The starting design is a 120-residue nanobody that sits against a short helical stretch and nearby loops of its target, a bacterial leucine-rich repeat surface protein of the BspA family.

Target sequence: MFDGARSFNQPLNSWNVSQVTNMSHMFAEAKSFNQPLDSWDTSNVTNMAGMFMEAKSFNQSLDSWNLTIREWKICFGD

Starting design: QVQLQESGGGSVQAGGSLRLSCVASGSISSLNGMDWYRQAPGKQRELVAGITSNGVTRYGDFVKGRFTISRDNAKNTVYLQMDSLKPEDTAVYYCAAWELGRGSGIEEYWGHGTQVTVSS

Backbone model:
Amino acid sequence: MFDGARSFNQPLNSWNVSQVTNMSHMFAEAKSFNQPLDSWDTSNVTNMAGMFMEAKSFNQSLDSWNLTIREWKICFGD
Amino acid sequence: QVQLQESGGGSVQAGGSLRLSCVASGSISSLNGMDWYRQAPGKQRELVAGITSNGVTRYGDFVKGRFTISRDNAKNTVYLQMDSLKPEDTAVYYCAAWELGRGSGIEEYWGHGTQVTVSS
């Protein structure tokens, strides 16, 4: 969705993502994006692979998503 | 091959502070993050803290704000600042590094560990 959006950095925390199941590569190469996502309900997401691949500016906490260690690591994949 | 060298372990009284350091060397350009784990005698190894190459942090539930992970990319070093230490924090602390391989595989590298002892 925001894959390759190098300058995008708008707040997204108000979005309702509770029905989303696939977030793979959603912010891949979004090099300027660094907004909180801690209000997102990710409980139905089954694929987060590469979600933050090359998202060089992103450093927000994902603690509220309750990810396993493996799930957390996969988000930042190549 | 990645080598990890921990330092900064030692003995401290309860309530005290320690700062652990871990220097990564070798084939480190592809690392996606670095972590601290700990293992007390008779217990399973558990995550203390992790930090990704772009600065996203994660902590074990038991940390409760007492520890802070940070990194210095210029030195390929991660730190664990441990404050308000308790006897329950006594363990060997291990530095780990990780990178994603093909097919969402995770490649992990481990240091030899440094002892932290907290006496009451």

Residues are numbered sequentially along each chain, not by an antibody scheme. The binder's CDR2 covers target W72 and F76, while CDR3 lies along target R70, K73, I74 and G77. Binder D35 and E108 form salt bridges with target K73. All structures and binding changes here are computer predictions, not laboratory measurements. Each trial modifies the best design so far, called the parent sequence.

## Trial 1: N32L/R58N

Binder N32 hydrogen-bonds to the target backbone at F76, and binder R58 does so at L67 and T68 while resting on target I69 and W72. What does N32L/R58N do?

Predicted binding is weaker, and the variant cannot be placed reliably. Leucine has no side-chain hydrogen bond to offer, and asparagine may be too short to stand in for arginine.

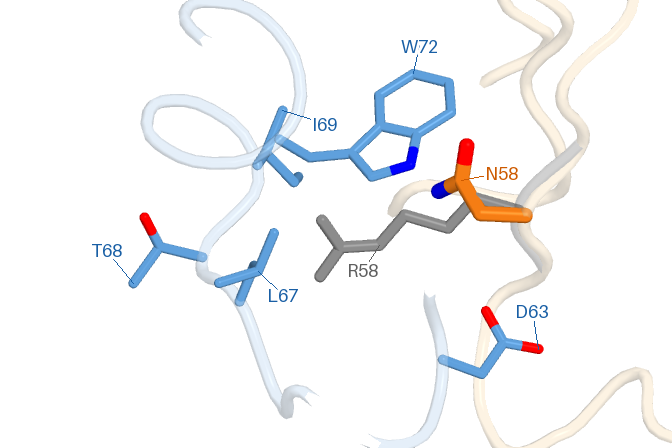
R58N, overlaid on the parent's pose, with the old side chain gray, the new one orange, and target L67, T68, I69 and W72 blue. Throughout, dashed lines are the polar contacts of just the one model drawn; only those that persist from model to model count as bonds in the text.

## Trial 2: G50I/R58Y

Binder G50 only grazes target W72, which binder R58 also touches. How does G50I/R58Y fare?

Predicted binding is about the same, so the parent sequence stays. Both new side chains meet target W72, and tyrosine keeps the bond to target L67. Lost bonds to target T68 and A55, and the loss of binder E108's salt bridge, may offset the added packing.

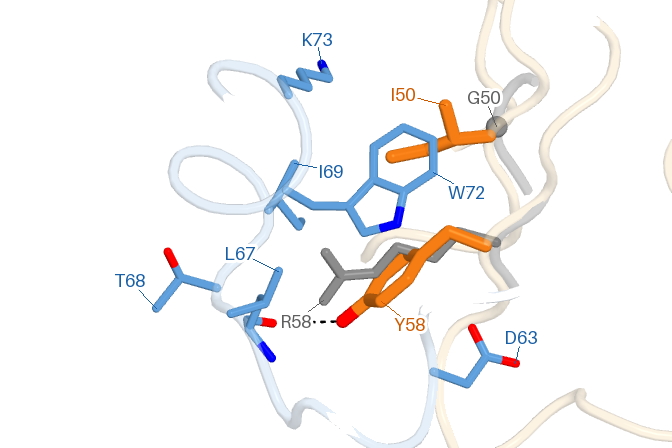
G50I/R58Y beside target L67, I69, W72 and K73.

## Trial 3: R58M/W98D/E108D

Binder W98 lies against target K73, E108 pairs with that lysine's charge, and R58 bonds to the target backbone. What follows from R58M/W98D/E108D?

The combination is computed to be unfavorable, with no dependable pose. Methionine cannot donate arginine's hydrogen bonds, and the aspartates give up bulk or reach, so any of the three could contribute.

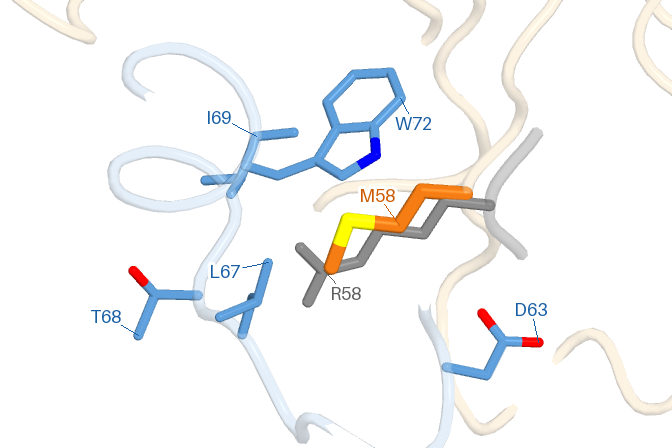
R58M near target L67, T68, I69 and W72.

## Trial 4: R58K/L100F

Binder L100 touches target I74 and G77, while binder R58 reaches target L67 and T68. What happens with R58K/L100F?

Predicted binding is stronger, and this becomes the parent sequence. Lysine keeps the bond to target L67 and the packing on I69 and W72, while phenylalanine extends to target K73 and F76. That wider coverage may outweigh lost bonds to target A55, T68 and R70, though neither substitution is tested alone.

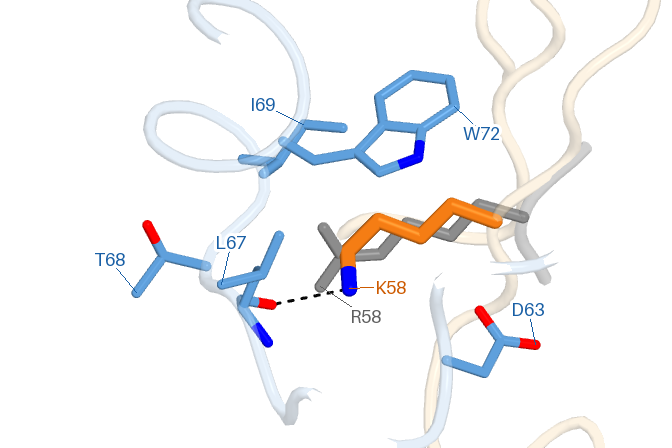
R58K with target D63, L67, T68, I69 and W72.

## Trial 5: I51V/S104A

Binder I51 brushes target W72, and binder S104 now brushes target D78. Does I51V/S104A shift the prediction?

Predicted binding is essentially unchanged, and the parent sequence is kept. Valine still skims target W72 and alanine finds no lasting partner, suggesting that neither side chain contributes much here.

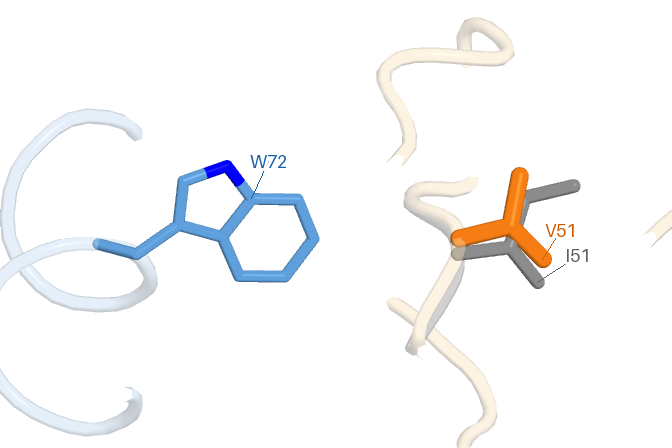
I51V next to target W72.

## Trial 6: W98I/G101S

In CDR3, W98 leans on target K73, whereas G101 has no consistent contact. What is the effect of W98I/G101S?

Predicted binding is much weaker, and no trustworthy pose emerges. Isoleucine probably cannot replace a broad ring lying along the lysine, a reading that also fits W98D, although both came with other substitutions.

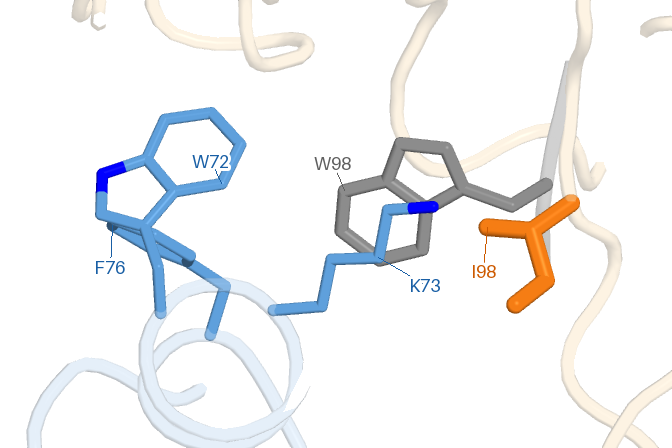
W98I, overlaid on the parent's pose, with target W72, K73 and F76.

## Trial 7: V56W/T57F/G101N

Binder V56 nestles among target F58, N59, W72 and F76. Binder T57 skims target D63 and W72, and binder G101 has no regular partner. How does the interface respond to V56W/T57F/G101N?

This set is computed to be highly unfavorable. Without a reliable pose the cause is uncertain, but tryptophan may overfill the valine's space.

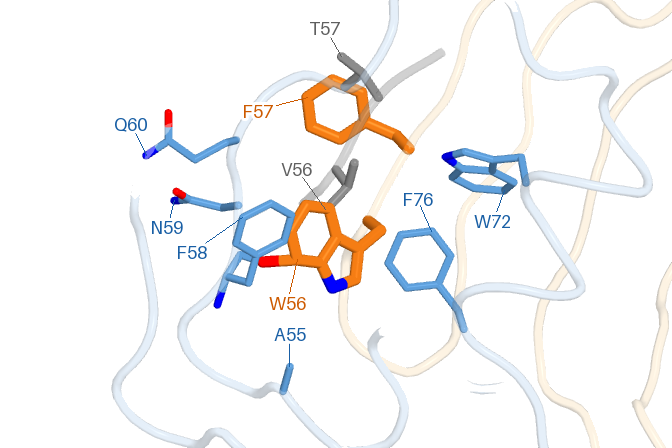
V56W/T57F among target F58, N59, W72 and F76.

## Trial 8: V56I/G101M/E108V

What about V56I/G101M/E108V, which lengthens that same valine, replaces the unengaged glycine and removes a charge partner of target K73?

Predicted binding is far weaker, with no convincing placement. Crowding at binder position 56 or the missing charge could be responsible, though trial 2 loses that salt bridge without a net cost.

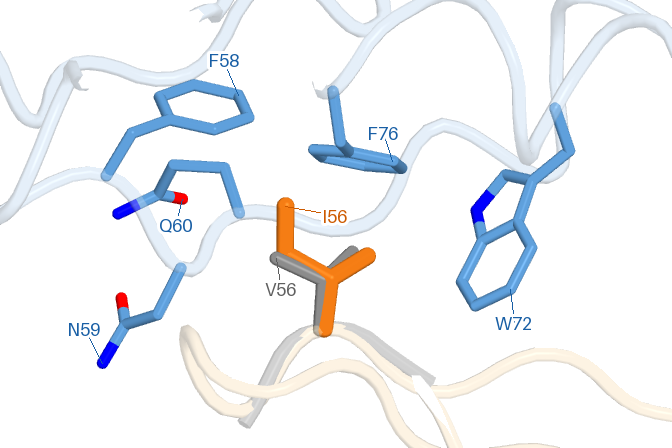
V56I, overlaid on the parent's pose, with target F58, N59, W72 and F76.

## Trial 9: F100V/G101L

Binder F100 spans target K73, I74, F76 and G77, while its neighbor G101 holds nothing steadily. Which way does F100V/G101L go?

The pair is computed to be favorable and joins the parent sequence. Valine touches only target I74 and G77, and leucine just reaches target D78. Elsewhere, binder W98 gains target W72, binder N54 regains its bond to target A55, and the backbone of binder G103 bonds to target D78. The benefit may therefore come from how the loops settle.

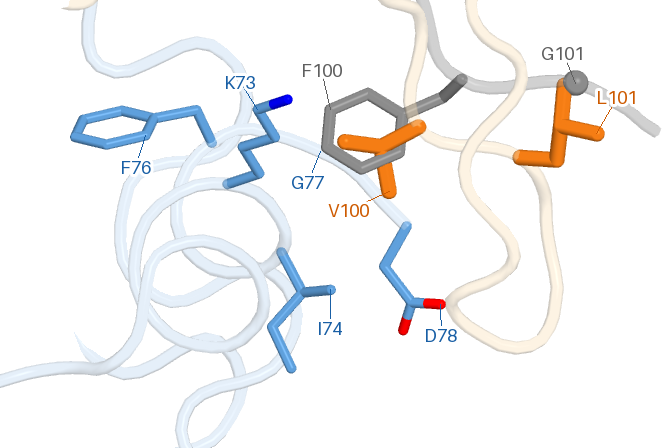
F100V/G101L beside target K73, I74, F76, G77 and D78.

## Trial 10: T52N/V100L

Binder T52 rests on target W72 and F76, and binder V100 on target I74 and G77. What does T52N/V100L bring?

It brings much weaker predicted binding and no credible pose. Asparagine's polar amide may suit the aromatic patch poorly, but a cost from leucine cannot be excluded.

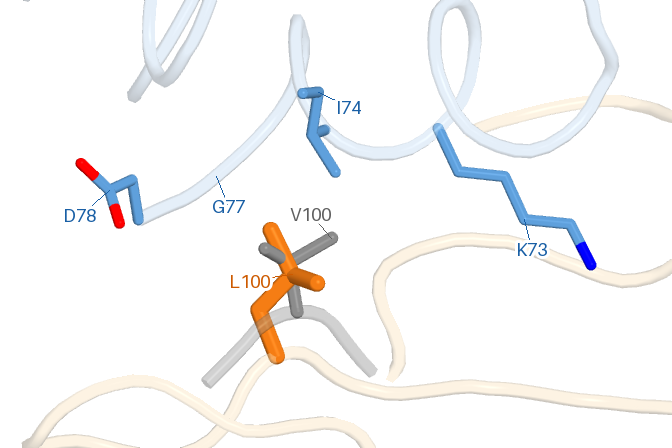
V100L, overlaid on the parent's pose, with target K73, I74, G77 and D78.

## Trial 11: T52I/R102Q

T52I/R102Q changes the threonine on that aromatic patch, plus an arginine that lightly touches target D78. Is it favorable or unfavorable?

It is computed to be strongly unfavorable. Both new residues keep the old contacts, but binder N54 leaves target K56 and bonds to target F58, binder V100 loses target I74, and binder G103 loses its bond to target D78. The bulkier isoleucine may nudge the binder out of position.

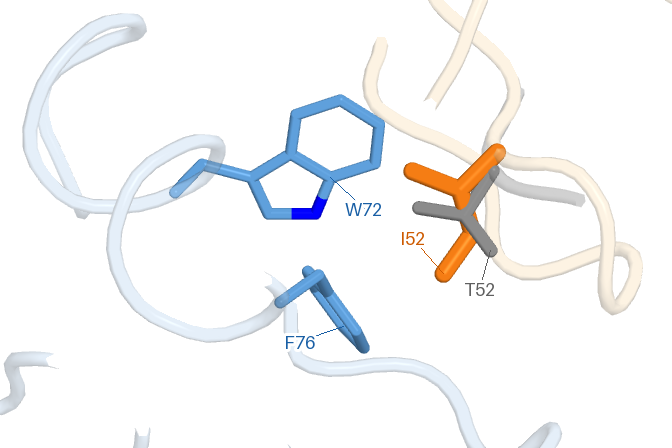
T52I against target W72 and F76.

## Trial 12: G50L/V100L

Binder G50 scarcely meets target W72, and binder V100 covers target I74 and G77. What if both grow, through G50L/V100L?

Predicted binding becomes far weaker. The leucines add packing on target W72 and K73, binder Y37 meets target I69, and binder K58 pairs with target D63. However, CDR2 loses T52's contact with target F76 and N54's hold on target A55 and K56. Leucine at position 50 may displace this loop in a way that isoleucine, in a different background, does not.

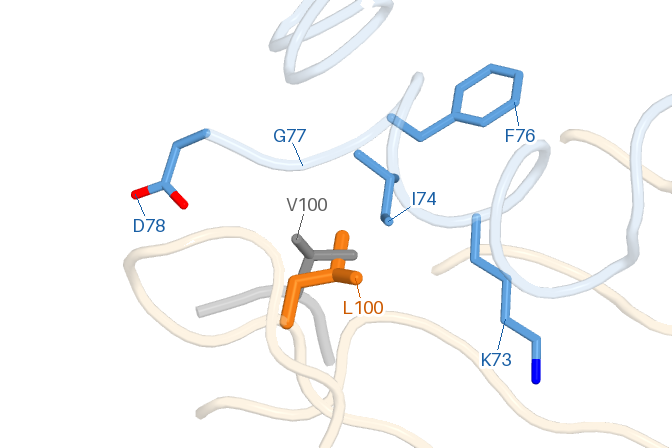
V100L near target K73, I74, F76 and G77.

## Trial 13: T52S/N54S/G103Q

Binder T52 contacts target W72 and F76, binder N54 bonds to target A55 and touches K56, and binder G103 bonds to target D78. Where does T52S/N54S/G103Q lead?

It leads to stronger predicted binding, and all three substitutions are carried forward. Binder S52 retains target F76, while S54 stays on target K56 and bonds to the backbone of target F58. Binder V56 gains target L62 and W98 gains target F76, although CDR3 gives up hydrogen bonds to target D78. The smaller serines may let CDR2 sit closer.

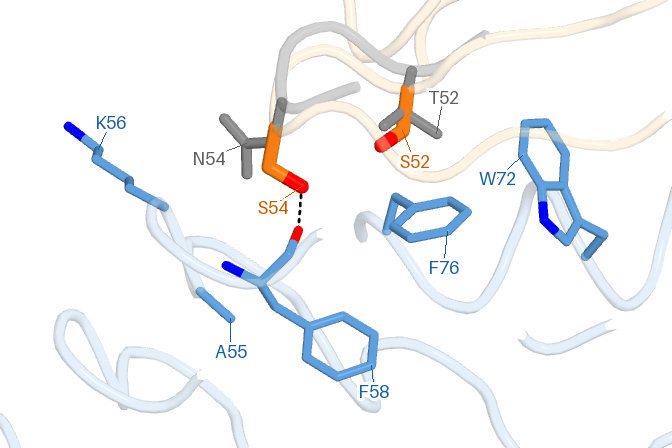
T52S/N54S with target A55, K56, F58, W72 and F76.

## Trial 14: S52N/V100F

With binder S52 on target F76 and binder V100 on target I74 and G77, how does S52N/V100F compare?

Predicted binding is much weaker, and the pose is unresolved. Phenylalanine is accommodated in trial 4, so suspicion falls on asparagine, as in trial 10, though the surrounding sequence has changed.

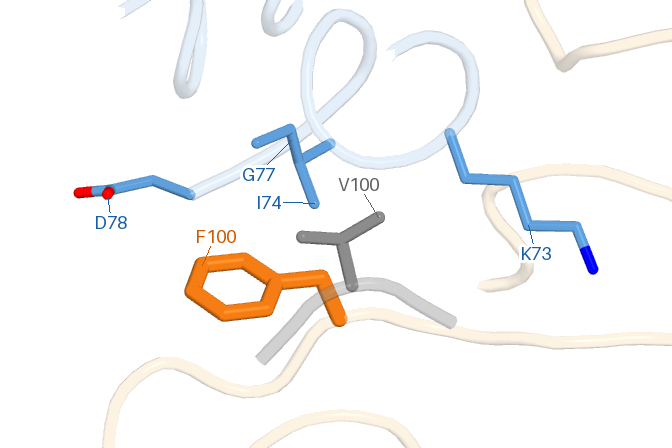
V100F, overlaid on the parent's pose, with target K73, I74, G77 and D78.

## Trial 15: S52P/S54G

Between them, binder S52 and S54 engage target F76, K56 and F58. What results from S52P/S54G?

The change is computed to be very unfavorable. Proline contacts target W72 and F76, but glycine abandons target K56 and F58. Binder V56 trades its packing on target W72 and F76 for target Q60 and a backbone bond to W72, and binder N32 loses its hydrogen bond. Altered backbone flexibility probably reshapes CDR2.

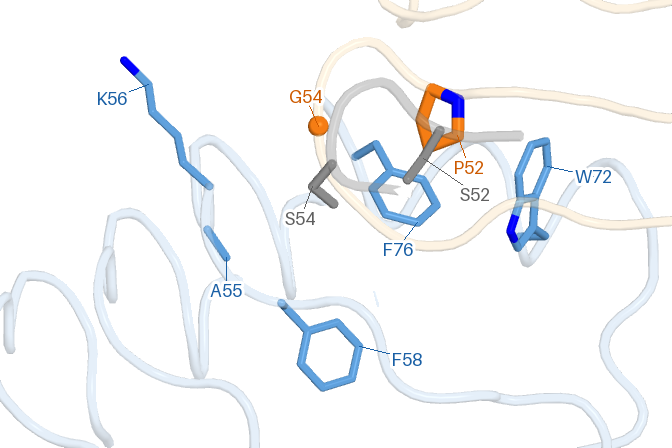
S52P/S54G near target K56, F58, W72 and F76.

## Trial 16: G55A/T57G

Binder G55 makes glancing contact with target F58 and N59, as binder T57 does with target D63 and W72. What does G55A/T57G do?

Predicted binding is far weaker. The binder adopts a different pose, in which neither new residue has a steady contact. Such light contacts do not explain the result, so these positions may instead support the loop's shape.

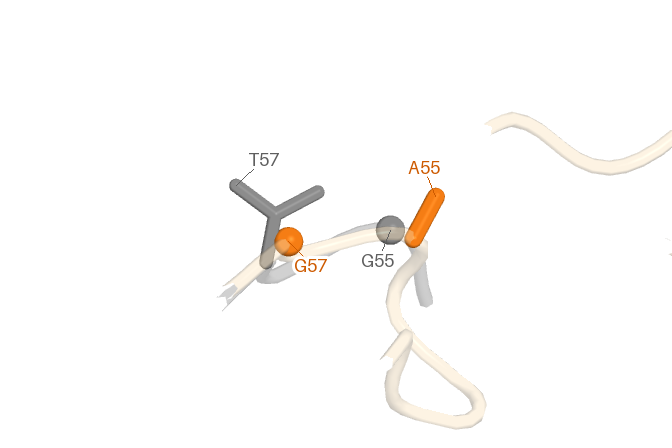
G55A/T57G, with the parent binder overlaid on the variant's pose.

## The resulting design

The best design comes from trial 13 and carries T52S/N54S/R58K/L100V/G101L/G103Q. Its predicted binding is much stronger than the starting design's, and its interface is modelled with confidence.

Final sequence: QVQLQESGGGSVQAGGSLRLSCVASGSISSLNGMDWYRQAPGKQRELVAGISSSGVTKYGDFVKGRFTISRDNAKNTVYLQMDSLKPEDTAVYYCAAWEVLRQSGIEEYWGHGTQVTVSS

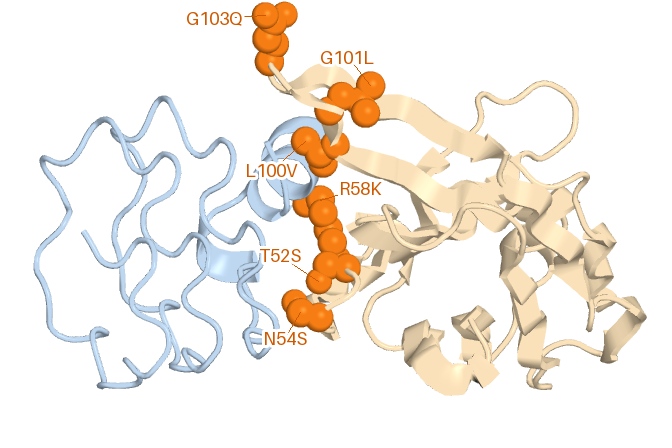
The final complex, with the target pale blue, the binder pale orange and side chains that differ from the start as orange spheres.

The predictions favor a compact CDR2 over target W72 and F76, with serines at binder positions 52 and 54, valine at 56, and a long hydrogen-bond donor at 58 to reach the backbone of target L67. They also favor surrounding target K73 with the binder's aromatic W98 and acidic D35 and E108. Binder N32 bonds to the backbone of target F76, while hydrophobic side chains at binder positions 47, 100 and 106 cover target I69 and I74.

Because substitutions always come in groups, the warnings are inferences. The predictions argue against enlarging binder residues 52 or 56, replacing W98, or introducing proline or extra glycines into CDR2. Added packing appears to be a poor trade when it pulls that loop away from target F76.